# Fitting a nanobody to a tetratricopeptide repeat protein

The surface this nanobody covers is mostly helical, mixing nonpolar side chains and glycines with charged residues. It belongs to a tetratricopeptide repeat-containing protein from Desulfovibrionaceae, and the sequence may represent just one domain.

Target: MCKLGKAWELNREGMQACNNGDFRKAEDNLKAAIGMSQCKSKKIHRATLHNNLAVVLQMSGKVDEAVHAYDLAIGFLNPDHKGQAALIERFESKRDALKQKLAA

Starting nanobody: QVQLQESGGGLVQAGGSLRLSCAASGSTGGIYQMDWDRQAPGKQRELVATIFWDGFAFYADSVKGRFTISRDNAKNTVYLQMNSLKPEDTAVYYCNALVLRNRYNAEDYWGQGTQVTVSS

Predicted starting complex, target first:
């Protein structure tokens, strides 16, 4: 089992900071969580971290960066796996809504 | 396909410096982030440093303050400046690139590795 504890701690702190409106701390913590994760083979874990970074970027108004992060989160998932396909649909819905606002 | 070529490794005495380079070639559009990992004999591969597309960098605790990751986007090249080297930094250093090959396909590519040996 790869060690995910520090990465999840940073993720939790980052999302808490996002909820408190501290978007710089949130973004830095999410990027640190992504960088420190040594579980590159854990595709769903990576997708989760990139989705959370996308949410933080969206909340801070960085729409272009948020779209890229959603695309990356989706890219880790397997569309042929039914459980993961549901996650893809959810992430695509968020990304597509942002793309529509960006084009407007 | 992305090919990664590391260079700059070698033998150096403790306290010395080395600069590693990793040049990406091939289908390099969509590189999202690049990492340096290392693996010492008998140990697991571990992250050394990561750089994101916007320049944000993250470092392992063991190298923070001594190593600096940077990139040249025009050359699709990432660098690792390693200062104040210690014998425990001895390892094969690997470059990794995370690439979004298309909107729904994220893949890691790895280099062949470059040996860094730090003697006391």
């Amino acid at each position: 089992m790869c060690k995910l504890g520090k990465a999840w701690e940073l993720n939790r702190e980052g999302m808490q900071a996002c909820n408190n409106g501290d978007f710089r701390k949130a973004e830095d913590n999410l990027k640190a969580a992504i960088g420190m994760s040594q579980c590159k083979s854990k595709k769903i874990h990576r997708a989760t971290l990139h989705n959370n970074l996308a949410v933080v970027l969206q909340m801070s108004g960085k729409v272009d960066e948020a779209v890229h992060a959603y695309d990356l989160a989706i890219g880790f998932l397997n569309p042929d796996h039914k459980g993961q396909a549901a996650l893809i649909e959810r992430f695509e819905s968020k990304r597509d809504a942002l793309k529509q606002k960006l084009a407007a | 396909q992305v090919q990664l070529q590391e260079s700059g490794g070698g033998l150096v005495q403790a306290g010395g410096s080395l600069r590693l380079s990793c040049a990406a070639s091939g289908s390099t559009g969509g590189i999202y982030q690049m990492d340096w990992d290392r693996q010492a004999p008998g140990k697991q591969r571990e992250l050394v440093a990561t750089i994101f597309w916007d320049g944000f960098a993250f470092y392992a605790d063991s190298v923070k303050g001594r190593f600096t990751i940077s990139r040249d986007n025009a050359k699709n090249t990432v660098y690792l400046q390693m200062n104040s080297l210690k014998p425990e930094d001895t390892a094969v250093y690997y470059c990794n690139a995370l690439v979004l090959r298309n909107r729904y396909n994220a893949e890691d590519y790895w280099g062949q590795g470059t040996q860094v040996t730090v003697s006391s």

Numbering is sequential along each chain, not by an antibody scheme. The binder's CDR2 loop lies over target K31 to M36, while CDR3 covers target D71 to F76 and reaches K40 and R46.

All structures and effects on binding are computed, not measured. Each candidate is made from the template, meaning the best design so far, and compared with it. Mutations are always in the binder.

## N105Y

Q: What does N105Y do in CDR3?

A: It is expected to hurt badly. The asparagine only grazes target G75, and the mutant cannot be placed reliably. Tyrosine may be too bulky here.

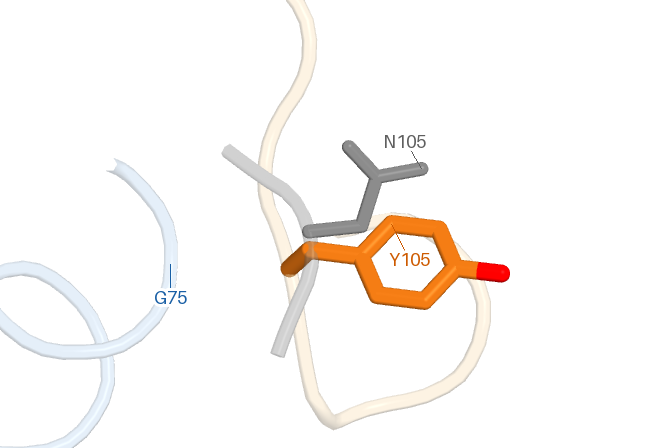
N105Y overlaid on the template's pose by target G75, with the old side chain gray, the new one orange and the target blue. Only one of the repeated predictions is pictured each time, with dashes for its possible hydrogen bonds; only those that persist from model to model count as bonds in the text.

## Y104F

Q: Does removing a hydroxyl with Y104F matter?

A: Predicted affinity is essentially unchanged, so the template stays. Tyrosine rests on target I74 and hydrogen-bonds to E92. Phenylalanine keeps target I74 and adds P79 and I88, while binder F58 loses contact with target G35. The gains may offset the losses.

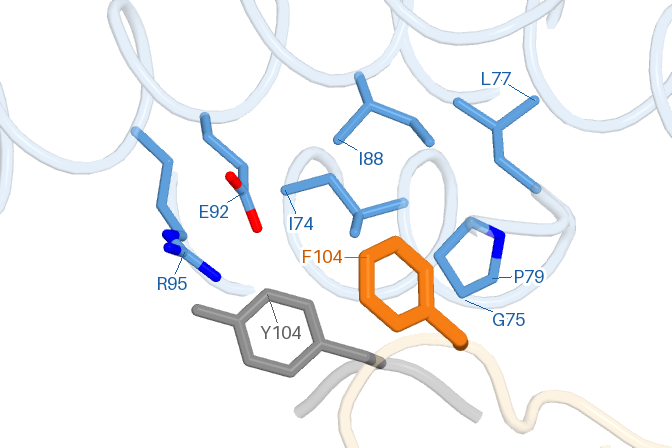
Y104F among target I74, P79, I88 and E92.

## Y104W

Q: How about a larger ring, Y104W?

A: This candidate is predicted to bind far more weakly. No dependable structure shows what becomes of the contacts with target I74 and E92, but the double ring may not fit where a single ring does.

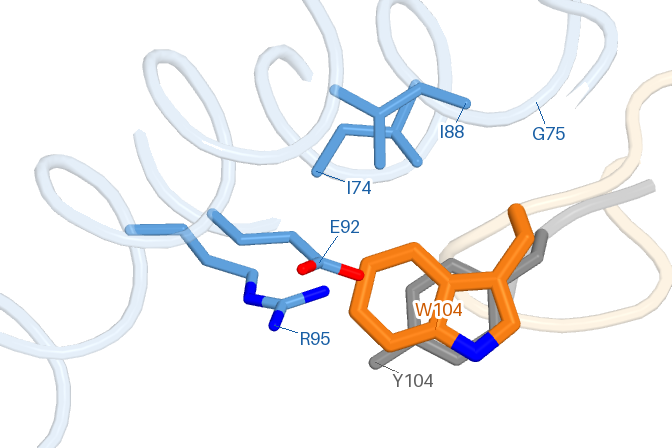
Y104W superimposed on the template's pose near target I74, I88 and E92.

## L98Y

Q: What happens when L98Y puts an aromatic ring in CDR3?

A: Predicted affinity is much lower, and the binding geometry becomes uncertain. Leucine nestles against target L72 and F76, a nonpolar patch that probably cannot accommodate a longer, rigid side chain with a polar tip.

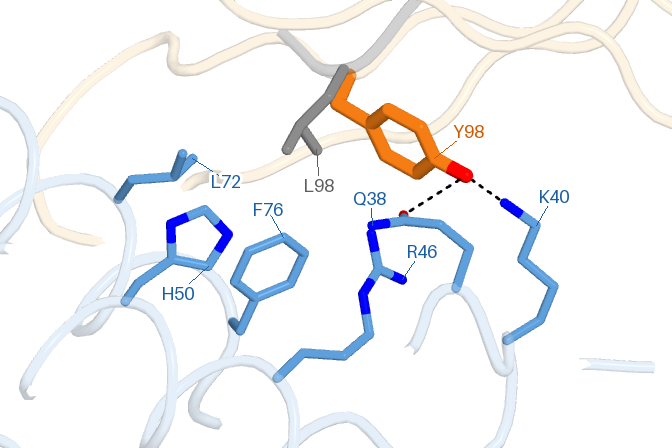
L98Y with target H50, L72 and F76.

## D108E

Q: D108E keeps the charge and adds a methylene. What follows?

A: Much weaker binding is predicted. Aspartate forms a salt bridge with target R46 and lies against K40, whereas the mutant has no well-defined placement. Since the charge is preserved, reach seems to matter.

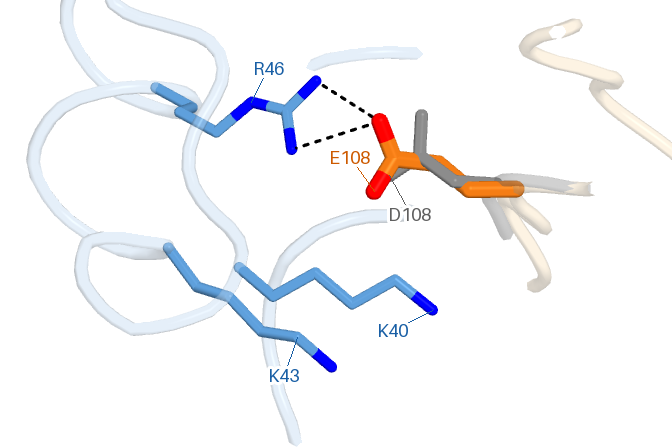
D108E beside target K40, K43 and R46.

## L100G

Q: How does L100G, which removes a side chain, fare?

A: It is expected to hurt greatly, and the modelled complex is unreliable. Leucine covers target D71 and L72. Glycine presumably gives up that packing and may also loosen CDR3.

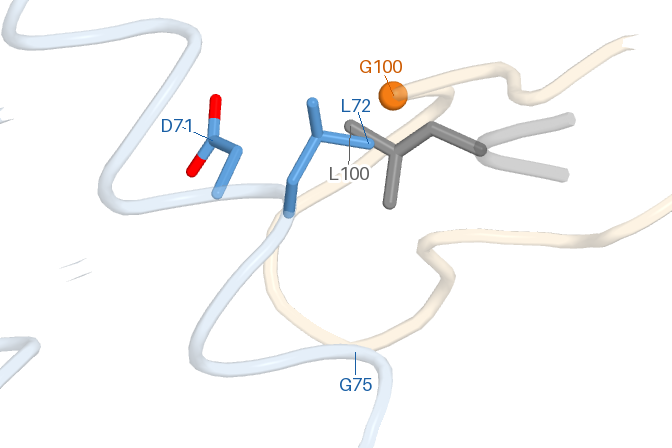
L100G facing target D71, L72 and G75.

## F52V/N105D/D108N

Q: What comes of combining F52V, N105D and D108N?

A: Predicted affinity is far lower, with no trustworthy pose. In the template, F52 meets target K31 and I34, binder N105 skims target G75, and binder D108 pairs with target R46. Losing the ring or the salt bridge could be costly, but the effects cannot be separated.

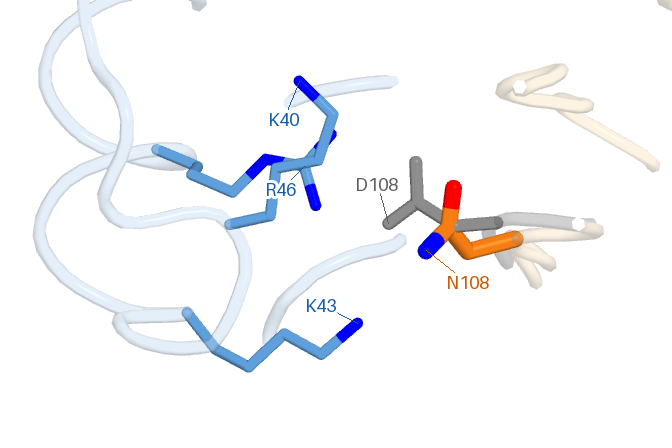
D108N laid over the template's pose with target K40, K43 and R46.

## N105H

Q: How does histidine do in N105H?

A: It is expected to help, and this candidate replaces the starting design as the template. Histidine, like asparagine, only brushes target G75, so the contacts do not explain the gain.

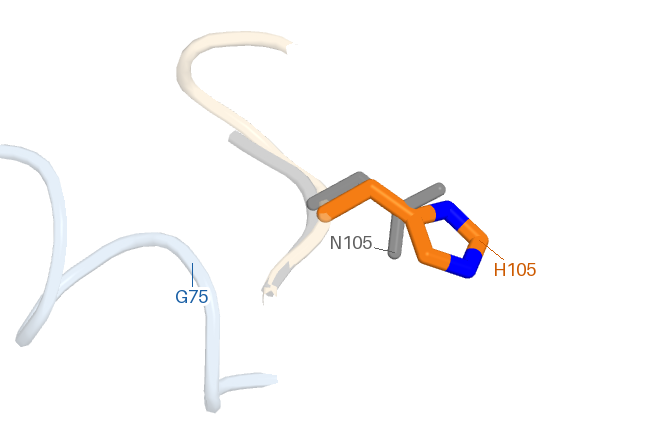
N105H next to target G75.

## D108M

Q: What if D108M swaps an acid for a nonpolar chain?

A: The candidate is predicted to bind much more weakly, and its position on the target is unresolved. Methionine cannot reproduce the salt bridge to target R46. Together with D108E, this suggests that the site needs a short side chain, probably an acidic one.

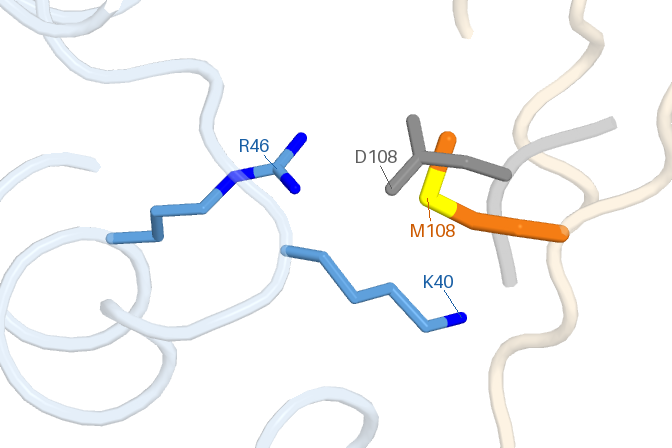
D108M near target K40 and R46.

## F52Y

Q: Does adding a hydroxyl in CDR2 with F52Y change anything?

A: Yes, predicted affinity is sharply lower. Phenylalanine sits against target K31 and I34. The hydroxyl might crowd that spot or be buried without a partner, though there is no reliable mutant structure to check.

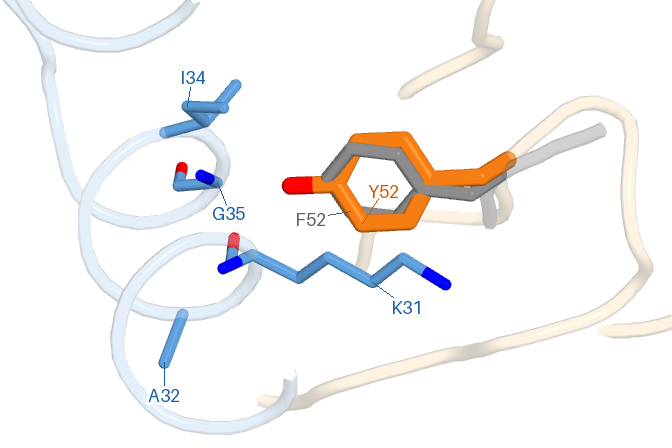
F52Y overlaid on the template's pose by target K31, I34 and G35.

## Y104R

Q: What is the effect of a positive charge, Y104R?

A: Tighter binding is predicted, and Y104R joins N105H in the template. Tyrosine leans on target I74, while arginine makes only glancing contact with target G75. No salt bridge from the arginine appears, leaving the improvement unexplained.

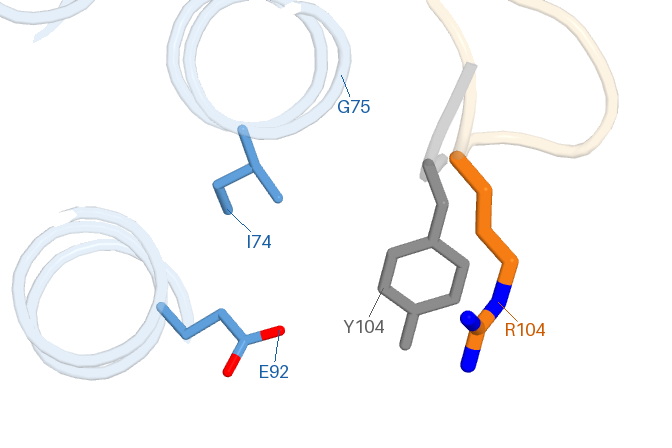
Y104R with target I74, G75 and E92.

## F52D/F58S/R103L

Q: How do F52D, F58S and R103L perform together?

A: They are expected to hurt severely, and no convincing complex emerges. Gone are the F52 ring against target K31 and I34, the F58 ring over target A32, G35 and M36, and the salt bridge that binder R103 now makes with target D71. Any of these losses could contribute.

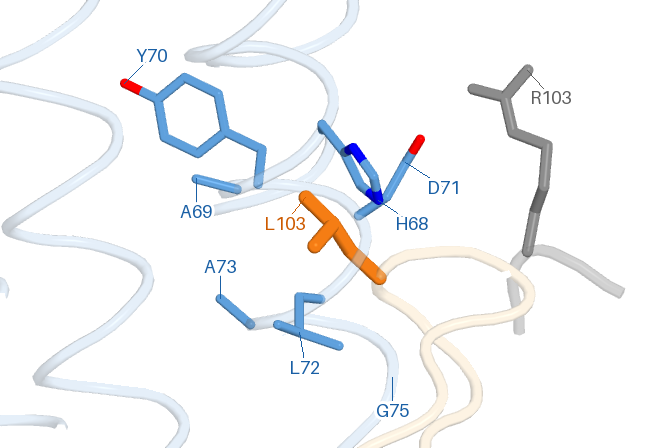
R103L superimposed on the template's pose near target H68, D71 and L72.

## F58I/L100S/A106L

Q: What about F58I with L100S and A106L?

A: Predicted affinity is far lower, and the pose is in doubt. Binder F58 covers target A32, G35 and M36, and binder L100 covers target D71 and L72. Binder A106 lies against target G75 and F76, with a hydrogen bond between its backbone and that of G75. Leucine could obstruct so close an approach and serine could sacrifice packing, but no mutation is isolated.

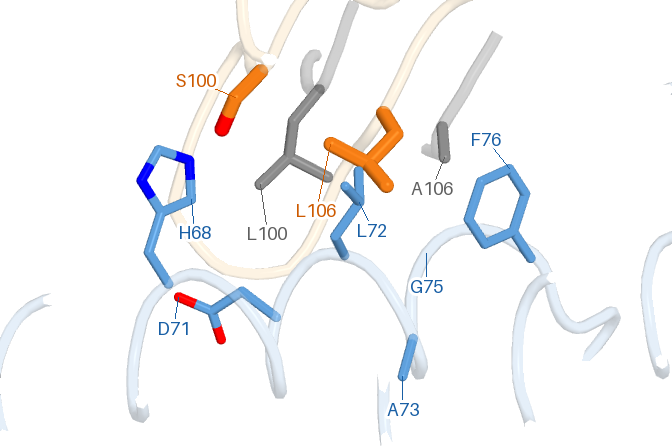
A106L and L100S laid over the template's pose with target D71, L72, G75 and F76.

## R104V

Q: How does a small, branched side chain compare in R104V?

A: The candidate is predicted to bind more weakly, so arginine stays. Both residues merely skim target G75. Elsewhere, binder L47 loses contact with target G35, but the local contacts offer no clear cause.

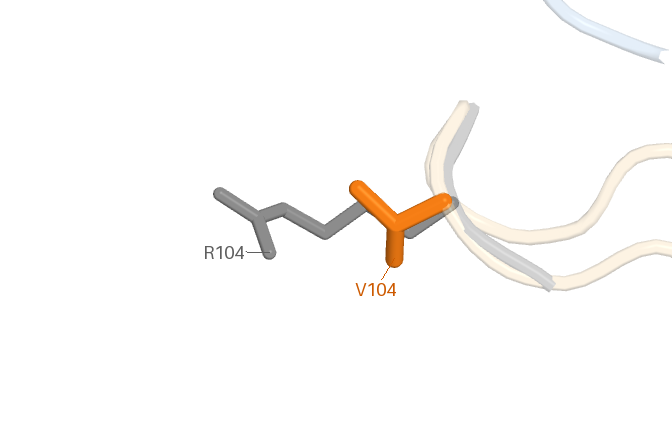
R104V, with no target residue close enough to be drawn.

## D35E/N96Q/L100F

Q: D35E, N96Q and L100F each enlarge a side chain. What results?

A: Much weaker binding is predicted, without a settled pose. Binder D35 forms a salt bridge with target K40, binder N96 rests against the same lysine, and binder L100 meets target D71 and L72. Larger residues may upset this spacing, though the responsible change is unknown.

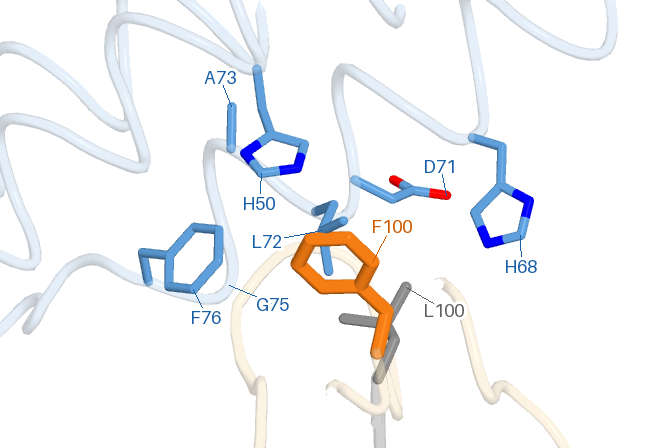
L100F overlaid on the template's pose among target H68, D71, L72 and F76.

## Y32N/F58K/R103S

Q: Where do Y32N, F58K and R103S lead?

A: To much lower predicted affinity and an uncertain placement. Binder Y32 contacts target H50, H68 and L72, a span asparagine is unlikely to cover. F58K brings charge to the nonpolar patch at target A32, G35 and M36, and R103S removes the salt bridge to target D71. Each is a plausible cause.

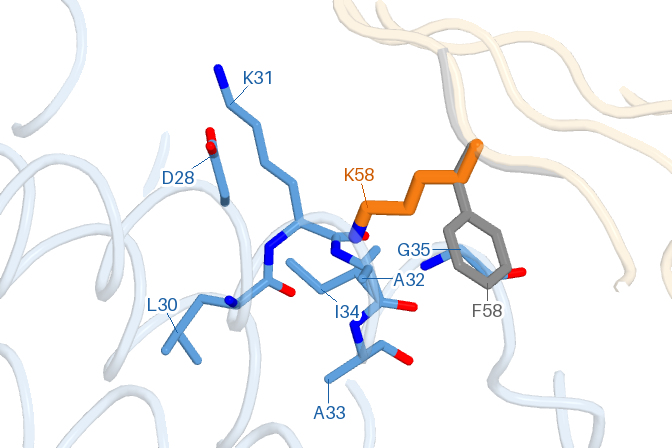
F58K superimposed on the template's pose by target K31, A32 and G35.

## Q33L/W53R/F58V

Q: What do Q33L, W53R and F58V do together?

A: The candidate is predicted to bind far more tightly, and all three enter the template. Binder Q33 grazes target I34 and H50, whereas leucine grazes only I34. Binder W53 lies against target K31 and E65, whereas arginine has no consistent partner. Valine keeps the phenylalanine's contacts with target A32, G35 and M36.

Nearby, binder T50 gains a hydrogen bond to the backbone of target G35, while binder L47 loses contact with that glycine. CDR2 may sit better with less bulk, but no single mutation can take the credit.

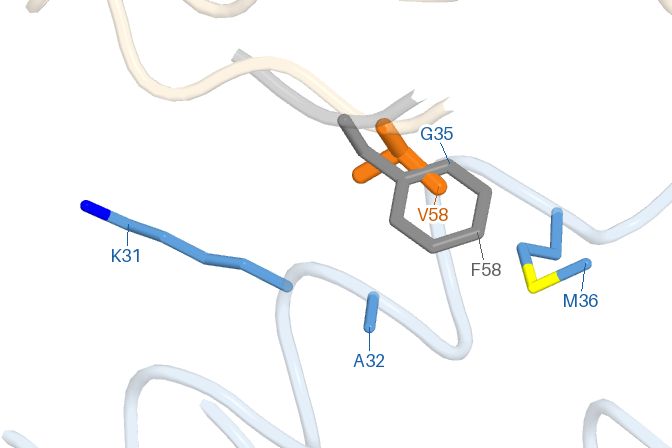
F58V against target K31, A32, G35 and M36.

## The resulting design

The best design overall carries Q33L/W53R/F58V/Y104R/N105H. Its predicted affinity is far higher than the starting design's, and its interface is modelled with confidence.

Final sequence: QVQLQESGGGLVQAGGSLRLSCAASGSTGGIYLMDWDRQAPGKQRELVATIFRDGFAVYADSVKGRFTISRDNAKNTVYLQMNSLKPEDTAVYYCNALVLRNRRHAEDYWGQGTQVTVSS

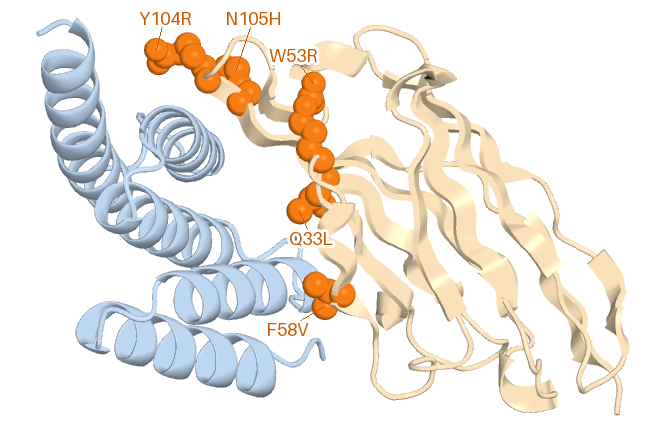
The whole final complex, with the target pale blue, the binder pale orange and the mutated side chains as orange spheres.

## What this target wants

The predictions favor closely fitted nonpolar side chains on the target's helices: binder F52 on target K31 and I34, binder L98 on target L72 and F76, and binder L100 on target D71 and L72. The binder's aromatic Y32 and small A106 extend that packing, although neither is tested alone. At binder position 58, valine suffices to cover target A32, G35 and M36, at least alongside Q33L/W53R.

Opposite the target's basic residues, the modelled interface uses short acids. Binder D108 pairing with target R46 has the clearest support, and binder D35 and D54 pair with target K40 and K31, respectively.

At the rim, the predictions favor arginine at binder 104 and histidine at 105, despite their scant contact. They argue against tryptophan at 104, tyrosine at 52, 98 or 105, glycine at 100, and a longer side chain at 108, even one that keeps the charge.